# Reshaping a nanobody against a BioF2-like acetyltransferase domain protein

The target, a BioF2-like acetyltransferase domain-containing protein from Lachnospiraceae: MIDVCYQKKFFQKFSLKVNQIWYPGAVSVSELLRQRRRADILFVHGVPFEQTKGRFCGWQEYHTCMNDITRPEEEMLAAVNKAVRYQFRRSEKDQLEVQFYTKTDIAQSPELMDTFAKLYERMYQSKGSDTKLNVSAVQKYLEADAILFSAVWHEGEMLVFHSYICDATDARLLHSASCFREESADQSMIGRANKRLHWEDILYFKKKGLLRYDWGGISDFDNPNGIDEFKLKFGGDKITYYNVFAGNTLSGKLAVTAMKLLKRVN

The starting nanobody: QVQLQESGGGLVQAGGSLRLSCAASGSISSSNAMGWYRQAPGKQREFVAISVGEVLNYAGSVKGRFTISRDNAKNTVYLQMNSLEPEDTAVYYCNVYQGLKYYWGQGTQVTVSA

Predicted starting complex, target first:
Amino acid sequence: MIDVCYQKKFFQKFSLKVNQIWYPGAVSVSELLRQRRRADILFVHGVPFEQTKGRFCGWQEYHTCMNDITRPEEEMLAAVNKAVRYQFRRSEKDQLEVQFYTKTDIAQSPELMDTFAKLYERMYQSKGSDTKLNVSAVQKYLEADAILFSAVWHEGEMLVFHSYICDATDARLLHSASCFREESADQSMIGRANKRLHWEDILYFKKKGLLRYDWGGISDFDNPNGIDEFKLKFGGDKITYYNVFAGNTLSGKLAVTAMKLLKRVN
Amino acid sequence: QVQLQESGGGLVQAGGSLRLSCAASGSISSSNAMGWYRQAPGKQREFVAISVGEVLNYAGSVKGRFTISRDNAKNTVYLQMNSLEPEDTAVYYCNVYQGLKYYWGQGTQVTVSA
Repeated sequence: MIDVCYQKKFFQKFSLKVNQIWYPGAVSVSELLRQRRRADILFVHGVPFEQTKGRFCGWQEYHTCMNDITRPEEEMLAAVNKAVRYQFRRSEKDQLEVQFYTKTDIAQSPELMDTFAKLYERMYQSKGSDTKLNVSAVQKYLEADAILFSAVWHEGEMLVFHSYICDATDARLLHSASCFREESADQSMIGRANKRLHWEDILYFKKKGLLRYDWGGISDFDNPNGIDEFKLKFGGDKITYYNVFAGNTLSGKLAVTAMKLLKRVN
Repeated sequence: QVQLQESGGGLVQAGGSLRLSCAASGSISSSNAMGWYRQAPGKQREFVAISVGEVLNYAGSVKGRFTISRDNAKNTVYLQMNSLEPEDTAVYYCNVYQGLKYYWGQGTQVTVSA
């Protein structure tokens, strides 16, 4: 189970303390509320439908792709799309350097966080978005030892990074960013680097004894977009679970009620 | 449907040892993960140890004191707990992972007295 707290702005105006809880397993939402939590609202991710019921609770159905990474590596590789497997082999010629960064590694090289944040911002700027890496939230996951970063370097430049929130059994893709270059050959290499890094991330977590790799969402199982199709090429399964938004304080209860009235949650 | 039964809990003095057992019913292969979690009163359930294939992994707080092992012929996982501390007092839960699903036992109480 992943369990962190940070301040989050609601309705572009109100700052509330949110307790983010991922993969609580057998621990019920009701039990989590009874544990003297100091947050205004609980966001409980990855629960069965039976856990969605409660006073001052809202919920969302969540669609994702999950890989069972306990399977033998050969079986996992055979389940990957054939064209993607070819990209893995082709990437061996690209002089790519794959690196993994734990809490300790980031603490020893504080400039890494700035590098991740800049790459993330530049990618979204190229898409016409002001989206920024939420560094304050990332720091809470680092403090909890619940986040891993991975990157591909080429000739001293970071081409791609991924971040995963994780515990001892589950890893969930949180951030993905690639650099932009105008040259077609460079774009092809960066695309191979991103595919290679996802595979190297899966093998990294498998070697650490994790059980599940969560791709961090599929927008539509029936009409997948290009991102959904990309995630589904790695041999994972379509999984539905539920996210619960549970009011704990008066302010948190009002926020959940407002989310339900605005039909942002059920 | 996998069913799990834990045993071997009890009261022990600090510095003592206990061995927990968990027998799984149903069809379990050696590649299925088996593990232990624990929950102290008023605290969250926390990871203790897991066995998956040839990989063994431990929480930092128990590493070097606890040893997970399994008997695949009996579909049974064990937790050897040495150098027990009062902070190890909890209900210990067995789990099995199969087919992207987790199956949980009812738990066994371990109490470590000062």

The site centres on target residues K206 to R212, a stretch running from a helix through a loop into a strand. Beside it lie D68, T70 and the A168 to D170 segment, which also face the binder's CDRs, while target A26 and V27 meet its framework.

Residues are numbered sequentially along each chain, without an antibody numbering scheme. The best design so far is called the parent. All structures and binding effects here are computed, not measured.

## Trial 1: S31L+Y97K

Binder S31, in CDR1, grazes target T70. Y97, in CDR3, lies against target D68, T70, L211 and R212, and hydrogen-bonds to D68 and the L211 backbone. The predicted verdict on S31L+Y97K is a loss.

The binder shifts, and L31 finds no steady partner. K97 forms a salt bridge with target D68 but lacks the R212 contact and the backbone bond. One charge pair probably cannot replace all that the tyrosine does, though S31L may contribute.

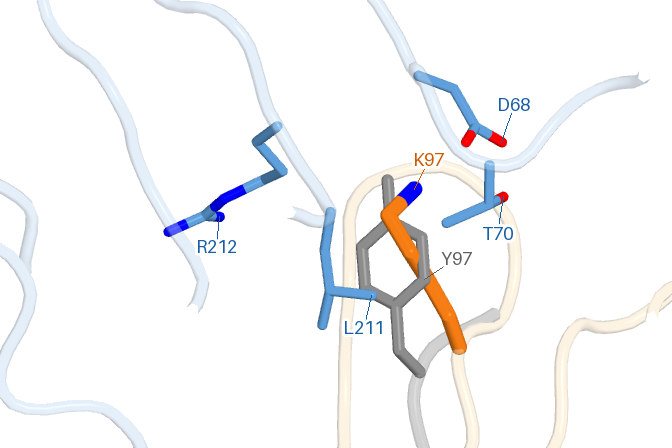
Y97K beside target D68, T70, L211 and R212, with the old side chain gray, the new one orange and target residues blue. These views use one predicted model apiece and draw its polar contacts as dashes; the description keeps to bonds found in a majority of the models.

## Trial 2: N57I+Y97R

Binder N57, in CDR2, hydrogen-bonds to the backbone of target K208, while Y97 bridges target D68 and L211. The expectation is that N57I+Y97R greatly weakens binding.

No reliable pose emerges. Isoleucine's side chain cannot hydrogen-bond, and arginine would bring positive charge near target R212. Either could matter.

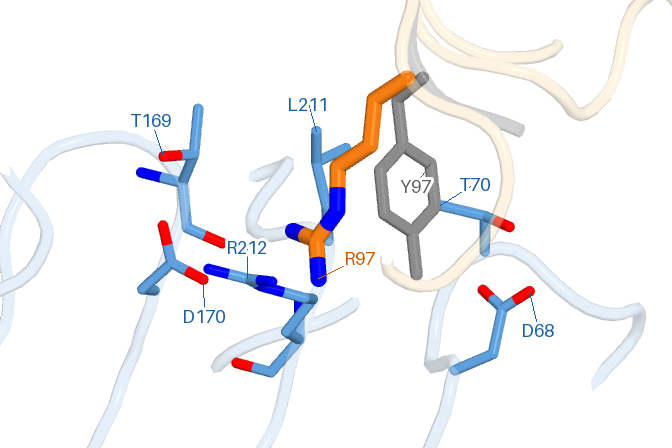
Y97R laid onto the parent's pose, with target D68, T70, L211 and R212.

## Trial 3: V55W+Y102K

Binder V55, in CDR2, rests on target G209. Y102, in CDR3, covers target L211 and R212 and hydrogen-bonds to D170. With V55W+Y102K present, the binder's predicted hold loosens sharply.

The model cannot place this variant with confidence. Tryptophan may be too bulky for the target loop, and lysine trades a flat ring for a positive charge beside target R212.

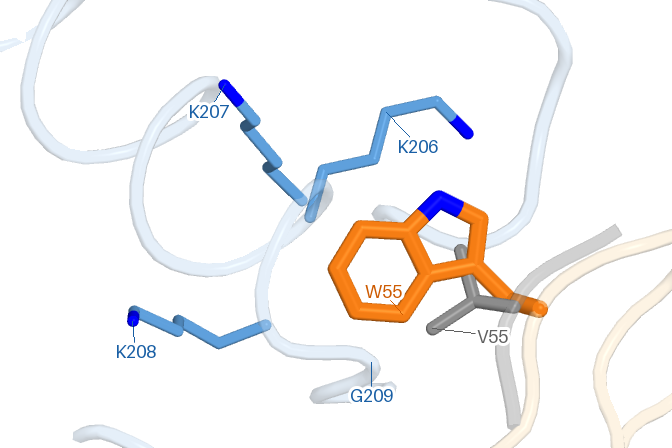
V55W laid onto the parent's pose, near target K206 to G209.

## Trial 4: Y97R+Y102T

Both binder tyrosines lean on target L211 and R212. Owing to Y97R+Y102T, the modelled complex weakens greatly.

The binding pose becomes uncertain. Removing both rings probably leaves the target's leucine and the hydrocarbon stem of its arginine poorly covered.

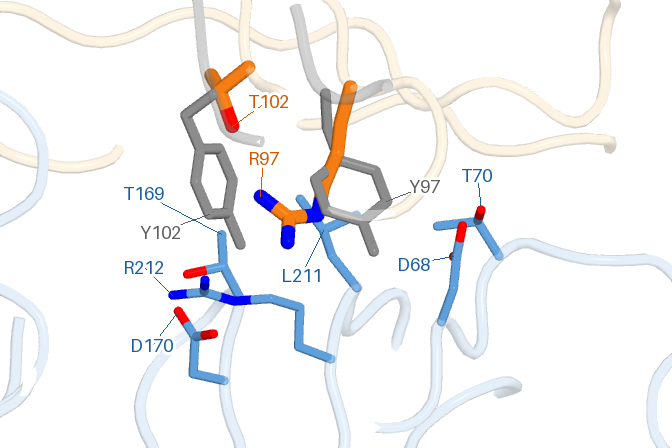
Y97R+Y102T among target D68, T70, D170, L211 and R212.

## Trial 5: Y97R+Y102W

The same binder tyrosines also hydrogen-bond to target aspartates, Y97 to D68 and Y102 to D170. Introduced into the parent, Y97R+Y102W produces a large predicted loss in binding.

Again there is no dependable pose. Keeping an aromatic ring at binder position 102 is not enough here, which casts suspicion on Y97R without clearing the larger tryptophan.

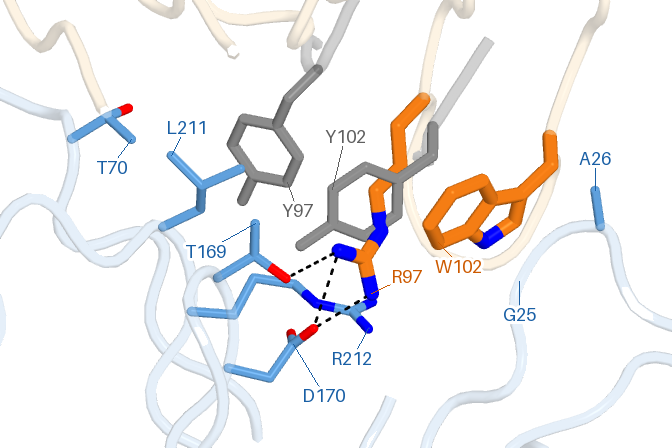
Y97R+Y102W near target T70, D170, L211 and R212.

## Trial 6: N32R+I50L

Binder N32, in CDR1, has no steady partner, and I50, in CDR2, touches target L211. The modelled complex suggests that N32R+I50L tightens binding relative to the parent.

R32 reaches target T70 and R71, while L50 keeps the L211 contact. Binder L100 adds a contact with target M66, and Y102 now touches and hydrogen-bonds to target T169. Longer reach and a reshaped hydrophobic side chain may both help, but their shares cannot be separated. Both mutations enter the parent.

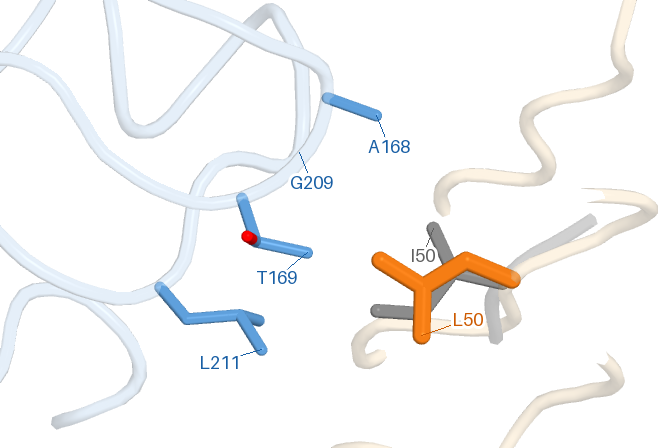
I50L beside target A168, T169, G209 and L211.

## Trial 7: Y97R+Y102V

Binder Y97 retains its contacts around target D68 and L211. Y102 now hydrogen-bonds to target T169, D170 and R212 and still touches L211. For Y97R+Y102V, the computed verdict is a heavy loss.

No convincing pose is found. Valine is hydrophobic but much shorter than tyrosine. Y97R has now accompanied four different mutations with the same result, making it the likely common cause, although it is never tested alone.

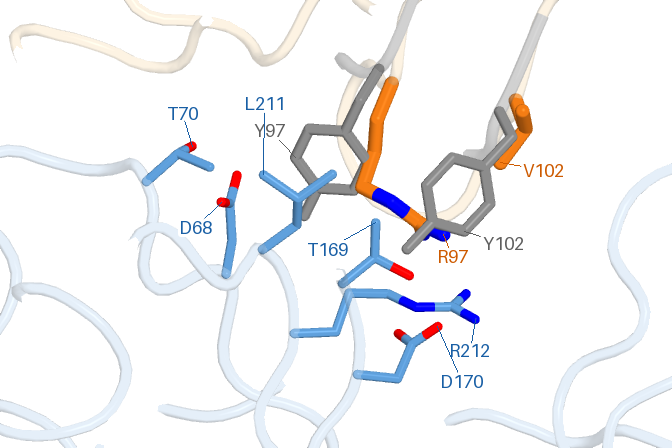
Y97R+Y102V laid onto the parent's pose, with target D68, T70, D170, L211 and R212.

## Trial 8: N57Y+G99R

Binder N57 bonds to the target K208 backbone, and G99, in CDR3, brushes target D68. The forecast is that N57Y+G99R weakens binding severely.

The pose moves. Y57 only skims target K206, and R99 makes no lasting contact despite the acidic D68. Binder V52 and V55 both leave target G209, and Y102 loses its bond to target T169. The added bulk may dislodge CDR2, or replacing glycine may constrain CDR3.

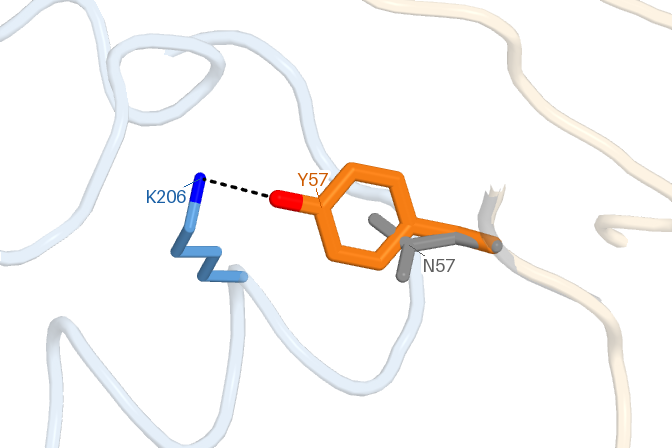
N57Y near target K206, with the old binder laid onto the new pose.

## Trial 9: Y97N+L100Y

Binder Y97 spans target D68, T70, L211 and R212. L100, also in CDR3, nestles among target M66, D68, R212, D237 and I239, and its backbone hydrogen-bonds to R212. Given Y97N+L100Y, the binder's hold is expected to loosen drastically.

The variant has no trustworthy pose. Asparagine offers hydrogen bonds without tyrosine's reach or surface, while a ring at position 100 may crowd a space that suits leucine.

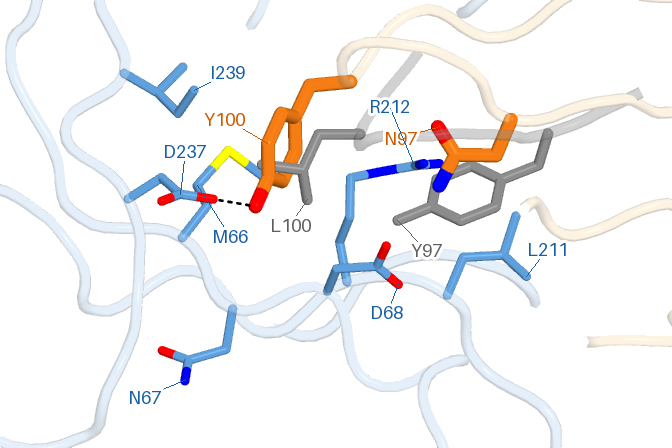
Y97N+L100Y among target M66, D68, L211, R212, D237 and I239.

## Trial 10: R32Y+N57D

Binder R32 lies along target T70 and R71, and N57 bonds to the target K208 backbone. As a result of R32Y+N57D, the predicted complex becomes much weaker.

Its placement is unresolved. Aspartate matches asparagine in size but cannot normally donate a hydrogen bond, which would matter if the partner is a backbone carbonyl. Losing the arginine may also hurt.

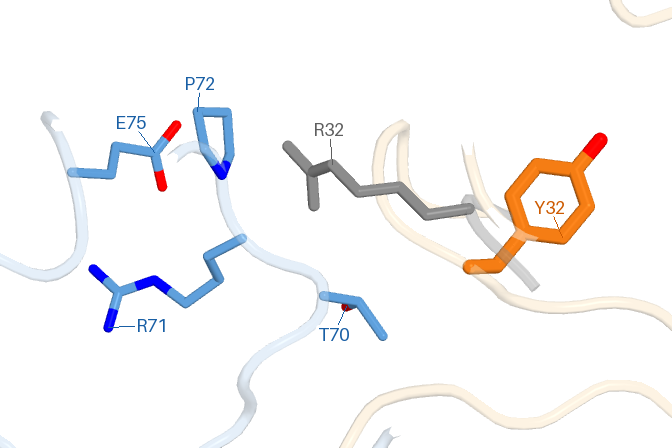
R32Y laid onto the parent's pose, near target T70, R71, P72 and E75.

## Trial 11: V55E+N57Q

Binder V55 and N57 meet neighbouring target residues, G209 and K208 respectively. Placed in the parent, V55E+N57Q brings a steep drop in predicted binding.

The model settles on no clear pose, even though glutamate might seem to suit the target's lysines. Glutamine keeps the amide but extends it by one carbon. Both side chains may be too long for such a close approach to the target backbone.

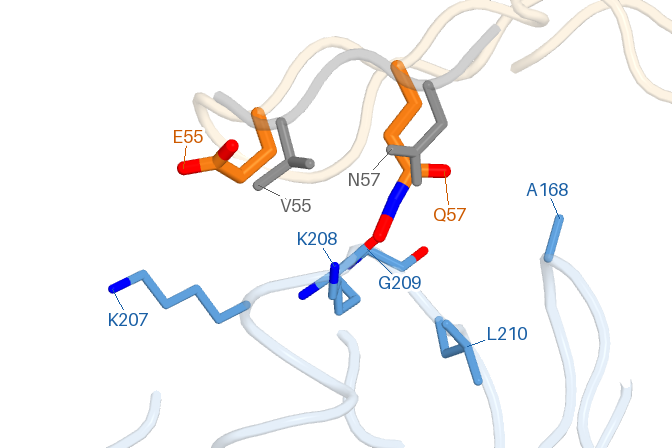
V55E+N57Q beside target A168 and K207 to L210.

## Trial 12: V52T+Y102F

Binder V52, in CDR2, touches target T70, G209 and L211. Y102 rests on target T169, L211 and R212, with hydrogen bonds to T169, D170 and R212. The model suggests that V52T+Y102F binds more tightly than the parent.

T52 keeps only the G209 contact. F102 preserves the ring's packing without the hydrogen bonds, so the hydroxyl appears dispensable. Binder E54 gains a salt bridge with target K206, while binder K43 loses a backbone bond to target Q35. The salt bridge may explain the gain, but neither mutation can be credited alone. Both carry forward.

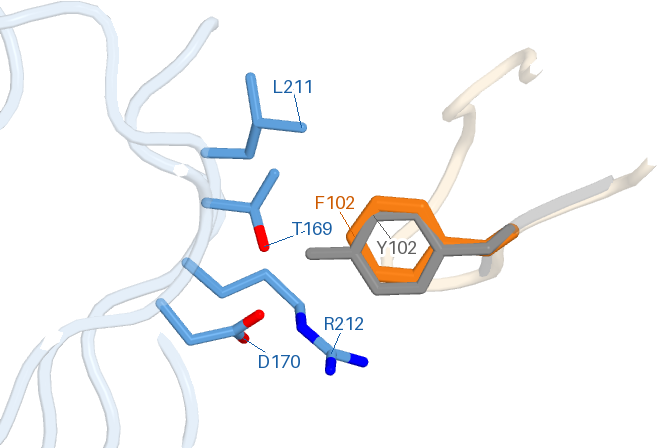
Y102F against target T169, D170, L211 and R212.

## Trial 13: V55A+L56D

Binder V55 sits on target G209, and its CDR2 neighbour L56 has no steady target contact. The predicted verdict on V55A+L56D is a gain.

A55 lightly touches target K207, K208 and G209, while D56 finds no lasting partner. In the binder framework, Q44 leaves target M1 for V27 and R37, and R45 gains target A26. Binder A33 loses target L211, and L100 loses its backbone bond to target R212. These contacts do not clearly explain the gain. A smaller residue at 55 may ease the fit, or D56 may attract the target's lysines from a distance. Both join the parent.

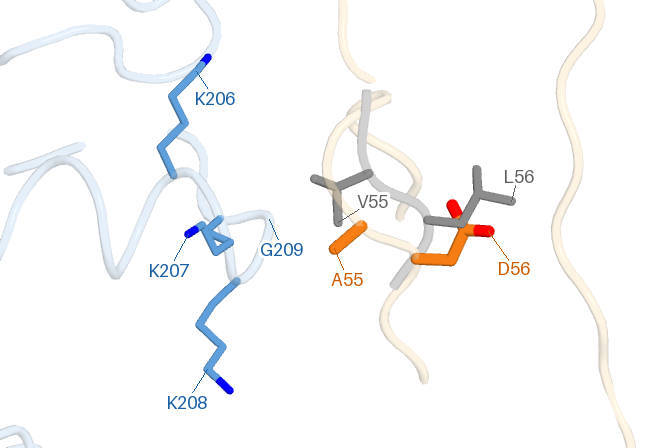
V55A+L56D beside target K206 to G209.

## Trial 14: S31N+T52W

The backbone of binder S31 now hydrogen-bonds to target T70, and T52 contacts target G209. S31N+T52W is expected to weaken binding greatly.

No firm pose results. Asparagine could in principle keep a backbone bond, so tryptophan crowding the target loop is the likelier cause, though this is not isolated.

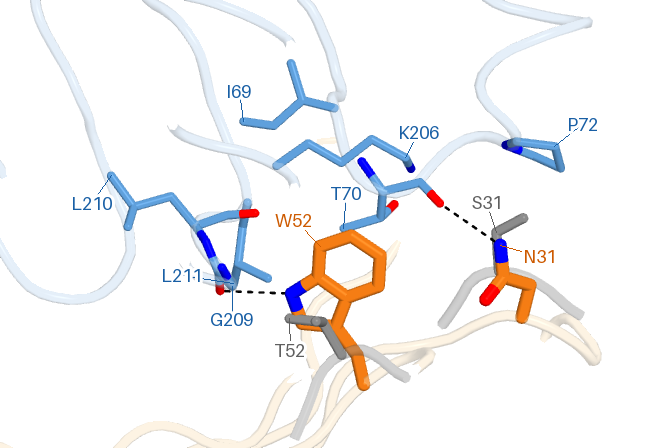
S31N+T52W near target T70, P72, K206, G209 and L211.

## What this target wants

The best design overall comes from trial 13 and carries N32R+I50L+V52T+V55A+L56D+Y102F. It has a confidently modelled interface and is predicted to bind far better than the start.

Its sequence: QVQLQESGGGLVQAGGSLRLSCAASGSISSSRAMGWYRQAPGKQREFVALSTGEADNYAGSVKGRFTISRDNAKNTVYLQMNSLEPEDTAVYYCNVYQGLKFYWGQGTQVTVSA

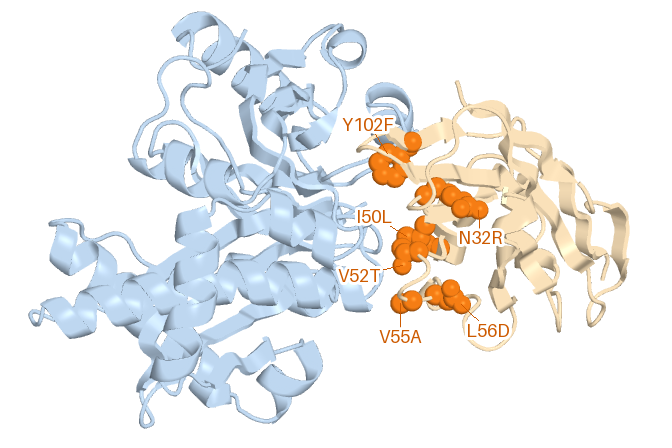
The final complex, with the target pale blue, the binder pale orange and side chains that differ from the start as orange spheres.

The predictions favor hydrophobic and aromatic cover over target L211 and R212. Binder Y97 appears central, combining a broad ring with hydrogen bonds to target D68 and the L211 backbone. Phenylalanine suffices at binder position 102, L50 adds cover on target L211, and L100 fits among target D68, R212, D237 and I239.

Along target K206 to G209, they favor compact binder residues at 52 and 55, N57 for the backbone hydrogen bond, and E54 opposite K206. At the edges, the binder's S31 backbone meets target T70, and framework Q44, R45, F47 and W104 supply further contacts. Binder R32 and D56 arrive in favorable pairs, but neither has a steady contact in the final model.

The predictions disfavor replacing binder Y97 or N57, placing tryptophan at 52 or 55, and adding positive charge to CDR3 merely because target aspartates lie nearby. Because every trial changes two residues, each single-position preference remains an inference.